# Side-chain recognition in a minibinder for an EGF-like domain-containing protein

The starting design was a 76-residue minibinder that laid its first strand alongside a strand of its target, an EGF-like domain-containing protein from the leotiomyceta fungi. The structures and binding effects described here, however plausible, were computed rather than measured.

Target sequence, possibly a single domain: MQLSIFTLALVAVSGTQAATHEAAACVSNRVSSPMGGTAWSVSYNWQTTYEVLADATECACNYYKARNKGSEWWNTCPDCTFDGTVCNSPEGHIGGDEMEYYCKELCGAQGSEAD

Starting binder: QGWPEPRIIEVPAKLEGPSHATIRFPDKDGNEVSEEFDRDSPELEASIRDAAERNGLEVRIRRSDDNIFLIIRPAQ

Co-folded model of the target and the binder:
């Protein structure tokens, strides 16, 4: 059916792209707080603060740089470079799920944050 | 003594309401401070850097479509 085929294709295109990033860090202690508002008015703006775990970030950055399997842009990160605070990929190789895995499962962090 | 690890502060790139916003962050000694910024100012990043310097911090600023990321730590 023409409509069914187009609907499936649109859903797959619109909802399936992995986000890629130029910078990421391994983090802990996520705290969200309102950026304004009072007891008499509602704030719709929130800031989120994370502690950066520099050693975990270096660990994860090195794992990602060493990865040589997979054909997607985010499967490897040949330009990953740890700068003392965050892992940088000027070509935007960092996938959020990949960095999360390295940070949490291999390098002892509570999660990751990417730009 | 302050806090030894860097912090990432994630702020929405587009703010609802008035043009100014309050951002909360720890100063070099770990005390929470609040600074007001004008989100519509073309000098927004310069204002953020000035506030960081006044509070004894180094800051790096990164932007995405949806967020501004402030990477802060005590100044050396």
């Amino acid at each position: 059916m023409q409509l069914s085929i187009f609907t499936l294709a649109l859903v797959a295109v619109s909802g399936t792209q992995a986000a890629t990033h130029e910078a990421a860090a391994c983090v802990s202690n996520r705290v969200s707080s309102p950026m304004g508002g009072t007891a008499w008015s509602v704030s719709y703006n929130w800031q989120t603060t994370y502690e950066v775990l520099a050693d975990a970030t270096e660990c994860a950055c090195n794992y990602y740089k060493a990865r040589n399997k997979g054909s997607e842009w985010w499967n490897t990160c040949p330009d990953c470079t740890f700068d003392g605070t965050v892992c940088n990929s000027p070509e935007g190789h960092i996938g959020g799920d990949e960095m999360e895995y390295y940070c949490k499962e291999l390098c002892g962090a509570q999660g990751s944050e990417a730009d | 003594q302050g806090w030894p690890e860097p912090r990432i502060i994630e702020v929405p790139a587009k703010l609802e309401g008035p043009s100014h916003a309050t951002i909360r962050f720890p100063d070099k000694d770990g005390n929470e401070v609040s600074e007001e910024f004008d989100r519509d100012s073309p000098e927004l990043e310069a204002s953020i850097r000035d506030a960081a310097e006044r509070n004894g911090l180094e800051v790096r600023i990164r932007r995405s479509d949806d967020n501004i990321f402030l990477i802060i730590r005590p100044a050396q």

Binder residues P6, I8 and E10 formed backbone hydrogen bonds with target V52, Y50 and T48, respectively. On one flank, binder V11, L15 and A21 gathered around target M35. Elsewhere, binder R60 formed a salt bridge with target D83, and binder F69 rested against target E113 and D115. Each variant was built on the best design so far, called the template.

## 1. T22E

Mutation T22E left predicted affinity essentially flat. The loop threonine had grazed target M35 and Q47, whereas glutamate formed a backbone hydrogen bond with target G36. That bond, which does not use the acidic side chain, brought no evident benefit, and T22 stayed.

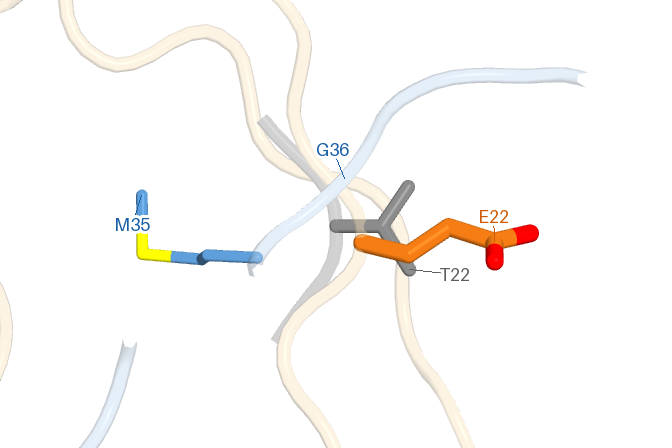
T22E beside target M35 and G36, with the old side chain gray, the new one orange and target residues blue. Only one of the repeated predictions is pictured each time, with dashes for its possible hydrogen bonds; the text follows the consensus of the predictions, so the two can differ.

## 2. I71S

The complex bearing I71S was predicted to be far looser than the template's. Isoleucine, on the binder's fifth strand, had only brushed target T85 and V86, too little to explain the loss. The variant could not be placed reliably, but a small polar serine may have undermined the binder's own packing. I71 was retained.

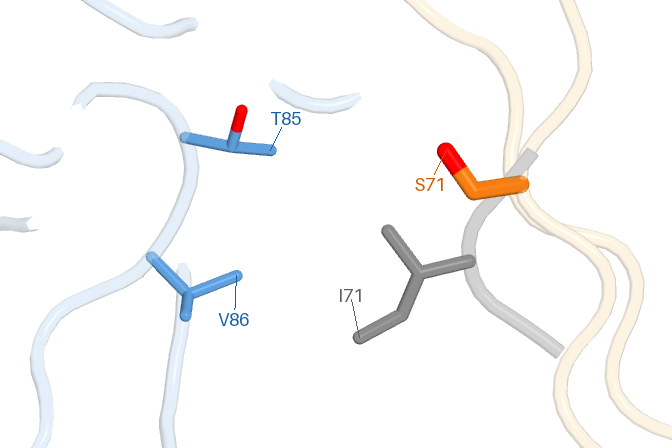
I71S with target T85 and V86.

## 3. P6Y

P6Y was predicted to disfavor complex formation and was set aside. Tyrosine preserved the loop proline's contacts with target V52 and T85 and added a hydrogen bond to the T85 backbone. However, binder E10 lost its hydrogen bond to target Y50, and some distant packing lapsed, suggesting that the larger ring shifted the interface.

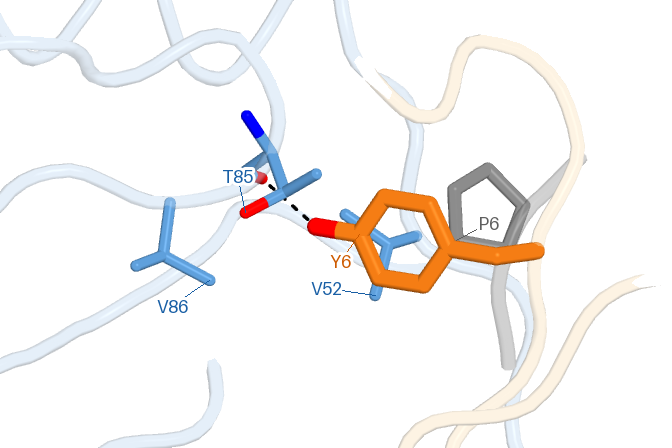
P6Y with target V52, T85 and V86.

## 4. I8L

Following I8L, the binder was expected to bind more strongly, and this variant became the template. Leucine kept the backbone bond and packing with target Y50 but exchanged target V52 for E113. Binder I9 and E10 also gained packing, so moving the side-chain branch away from the backbone may have seated the first strand better.

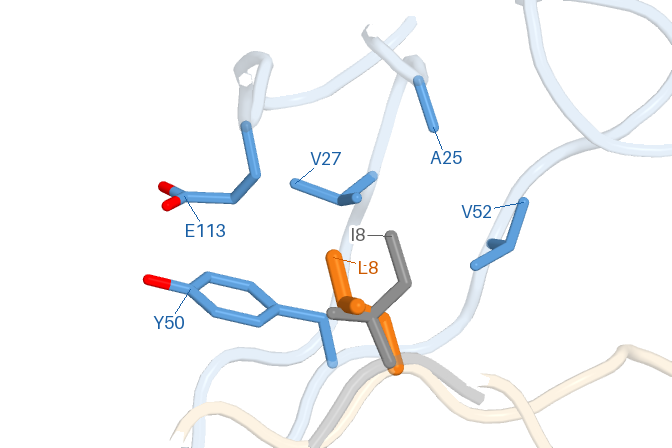
I8L among target V27, Y50, V52 and E113.

## 5. E5D/R24Q

With E5D/R24Q, predicted affinity went down, and neither mutation was kept. Binder E5 had leaned on target L53, whereas aspartate sat near the like charge of target E51. On the second strand, glutamine retained the backbone bond to target Q47 but lost arginine's bond to the backbone of target P34. Either change could have been responsible.

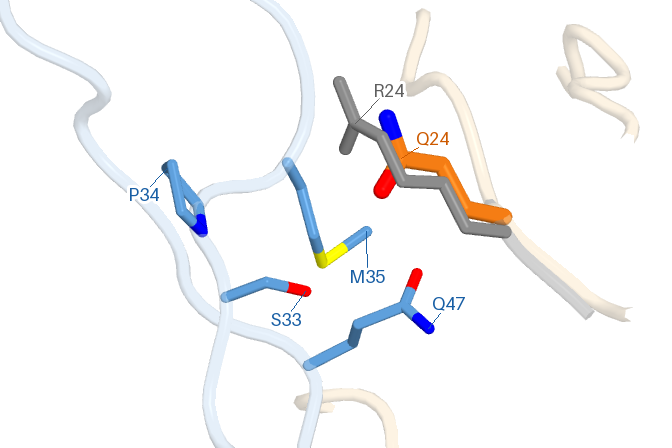
R24Q with target S33, P34, M35 and Q47.

## 6. A21S/F69R

The modelled complex with A21S/F69R was looser, so the template stood. Serine, like alanine, lay against target M35. On the fifth strand, arginine replaced phenylalanine's packing against target A114 and D115 with a hydrogen bond to the A114 backbone, forming no salt bridge despite the nearby acids. Lost aromatic packing may have mattered, although neither mutation was tested alone.

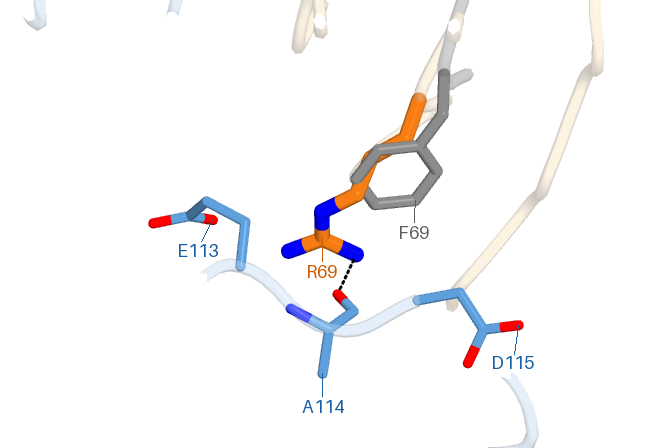
F69R with target E113, A114 and D115.

## 7. P6W

P6W was computed to hinder complex formation, and proline remained. Tryptophan kept the backbone bond to target V52, adding packing there and a hydrogen bond to target T85. Neighboring binder R7, however, lost contact with target T49 and E51. As with tyrosine, local gains apparently came at the adjoining strand's expense.

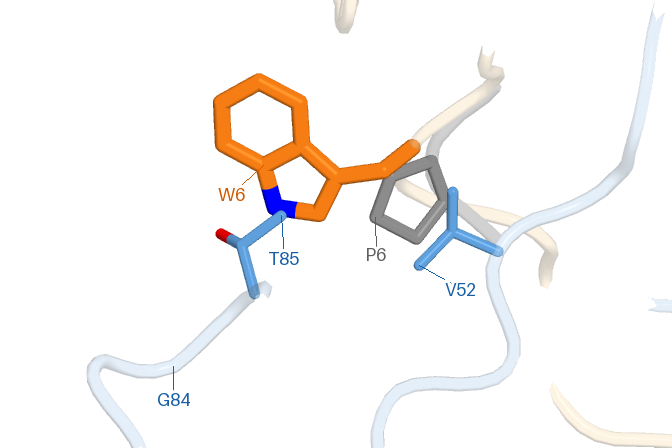
P6W with target V52, G84 and T85.

## 8. E5N/S64T

After E5N/S64T, predicted binding was stronger, and both mutations entered the template. Asparagine traded glutamate's contact with target L53 for a hydrogen bond to target E51. In another loop, threonine packed against target D115, which serine had scarcely reached. A neutral donor suits a carboxylate, and an added methyl group extends packing, but their contributions could not be separated.

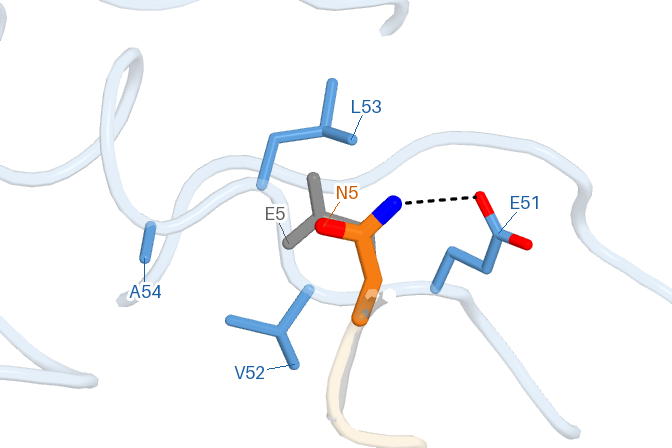
E5N with target E51, V52 and L53.

## 9. L8H

L8H sent predicted affinity sharply down, and leucine was kept. Histidine maintained the backbone bond and packing with target Y50 but lost contact with target E113. A new salt bridge between binder R7 and target E51 did not compensate. The rigid, polar ring probably suited this site less well than an aliphatic chain.

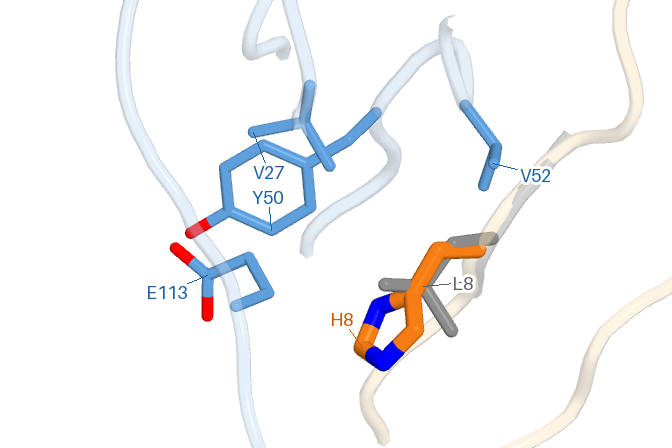
L8H among target V27, Y50, V52 and E113.

## 10. T22P

The complex bearing T22P was predicted to be tighter, making this variant the template. Proline, like threonine, made only glancing contact with target M35 and Q47. Elsewhere, binder V11 gained packing with target Q47, and binder E16 and R24 gained hydrogen bonds to target N45 and S33, respectively. Proline's restricted backbone may have organized the loop for these contacts.

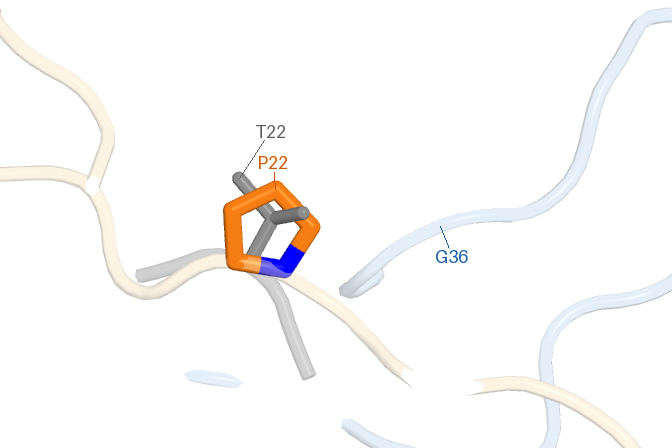
T22P beside target G36.

## 11. P6I

P6I was expected to disfavor association and was dropped. Isoleucine retained the backbone bond to target V52 and added packing with target V52 and T85, but binder N5 lost its bond to target E51. Since aromatic replacements also fared worse, proline's value probably lay in shaping the entry to the first strand.

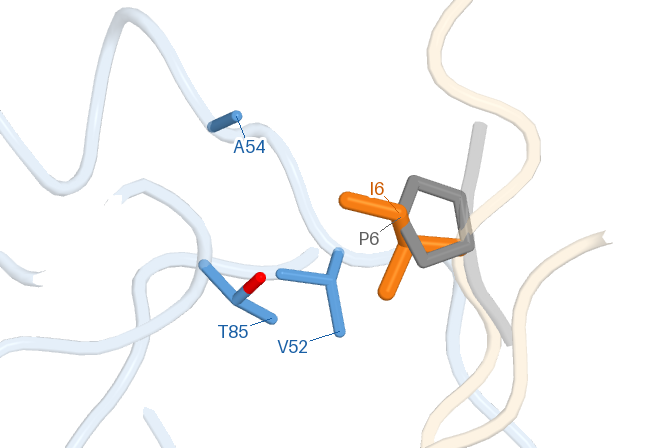
P6I with target V52, A54 and T85.

## 12. R62I

Following R62I, computed binding was about as strong as before, and the template was unchanged. Isoleucine, on the fourth strand, still packed against target D115 but gave up arginine's salt bridges to target E22 and D115. Those bridges may have offered little net benefit, as is common for charges that water can solvate.

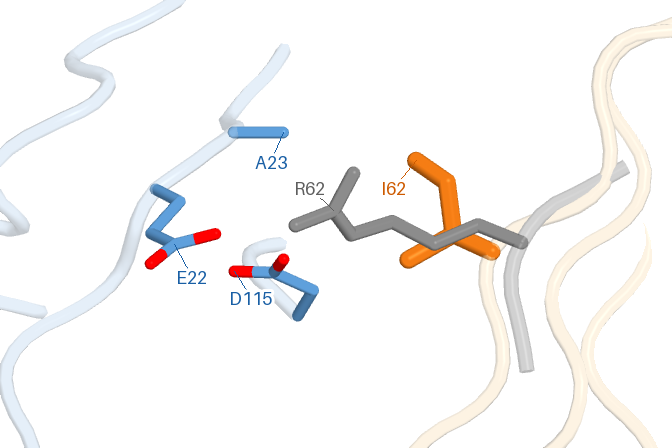
R62I with target E22, A23 and D115.

## 13. F69W

F69W held predicted affinity roughly level and was not adopted. Phenylalanine had contacted target D115, while tryptophan also reached target A23, E113 and A114. The broader footprint may have been offset elsewhere, since binder R62 lost its bridge to target E22 and binder I71 its packing with target T85.

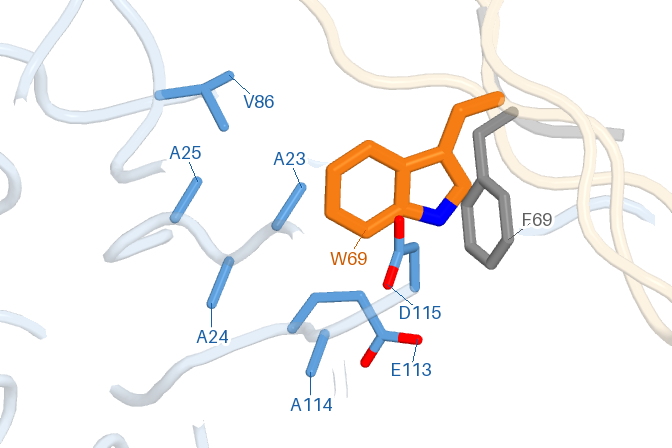
F69W with target A23, E113, A114 and D115.

## 14. V11A/L15H

The complex with V11A/L15H was modelled as far looser, and both mutations were discarded. On the first strand, alanine kept valine's contact with target M35 but not Q47. Histidine replaced the loop leucine's packing on target N45 with a hydrogen bond. Binder A21 also lost its packing with target M35, suggesting that the pair unsettled this nonpolar cluster.

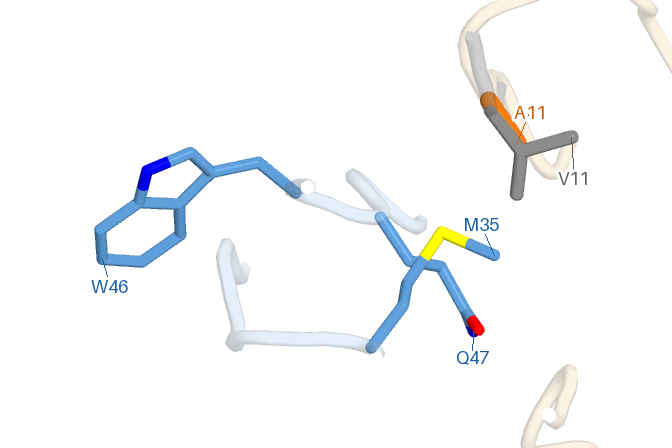
V11A with target M35, W46 and Q47.

## 15. N5D/L8I

N5D/L8I was predicted to disfavor complex formation strongly, leaving the template in place. Aspartate touched target V52 but lost asparagine's bond to target E51, while isoleucine packed against target V52 instead of E113. Isoleucine had already proved less favorable than leucine, and an acid in place of the hydrogen-bond donor plausibly deepened the loss.

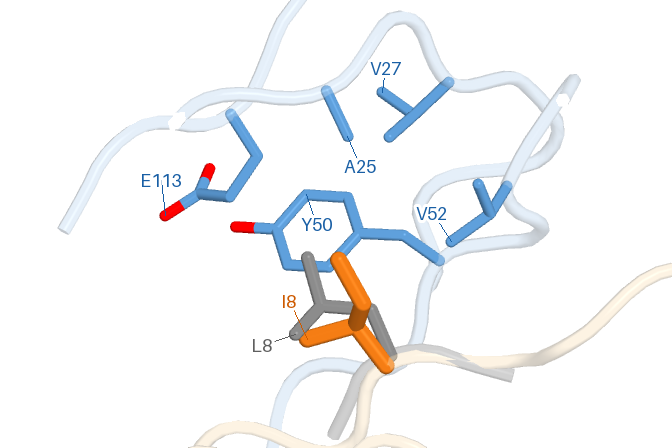
L8I among target V27, Y50, V52 and E113.

## 16. N5V/R7W

After N5V/R7W, the binder was expected to bind far more weakly, and neither mutation was retained. Valine touched target E51 but could not reproduce asparagine's hydrogen bond. Tryptophan kept arginine's contact with target T49 and also reached E51. Together they removed a donor and a positive charge near this acid, which probably preferred polar neighbors.

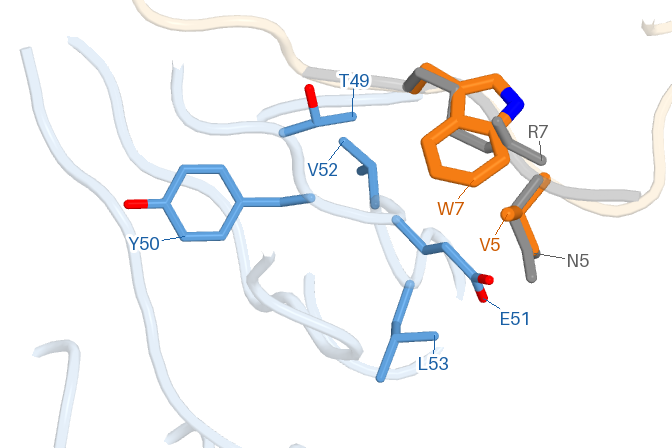
N5V/R7W along target T49, Y50, E51, V52 and L53.

## The final design and the target's preferences

The best design was variant 10, carrying E5N/I8L/T22P/S64T. It was predicted to bind far better than the start, with a confidently modelled interface.

Final binder: QGWPNPRLIEVPAKLEGPSHAPIRFPDKDGNEVSEEFDRDSPELEASIRDAAERNGLEVRIRRTDDNIFLIIRPAQ

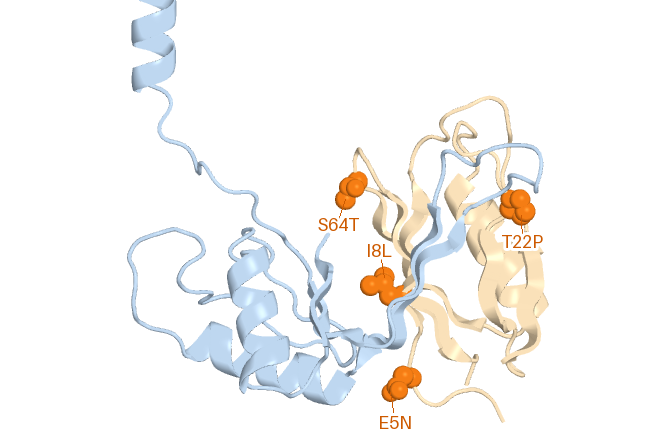
The final complex, with the target pale blue, the binder pale orange and side chains that differ from the start as orange spheres.

The predictions favored a binder paired through the backbone at positions 6, 8 and 10 with target V52, Y50 and T48. Single mutations supported leucine at binder position 8, proline at 6 and 22, and isoleucine over serine at 71. Paired mutations suggested, less certainly, asparagine at 5 facing target E51, arginine at 7 and 24, threonine at 64, and nonpolar residues at 11, 15 and 21 near target M35 and N45. Binder position 69 accepted phenylalanine or tryptophan, and 62 did not require a charge.

The models argued against histidine at binder position 8, bulky replacements for proline at 6 and, more tentatively, acidic or hydrophobic residues beside target E51. Extra contacts at one residue were a poor guide to predicted binding when contacts elsewhere were lost.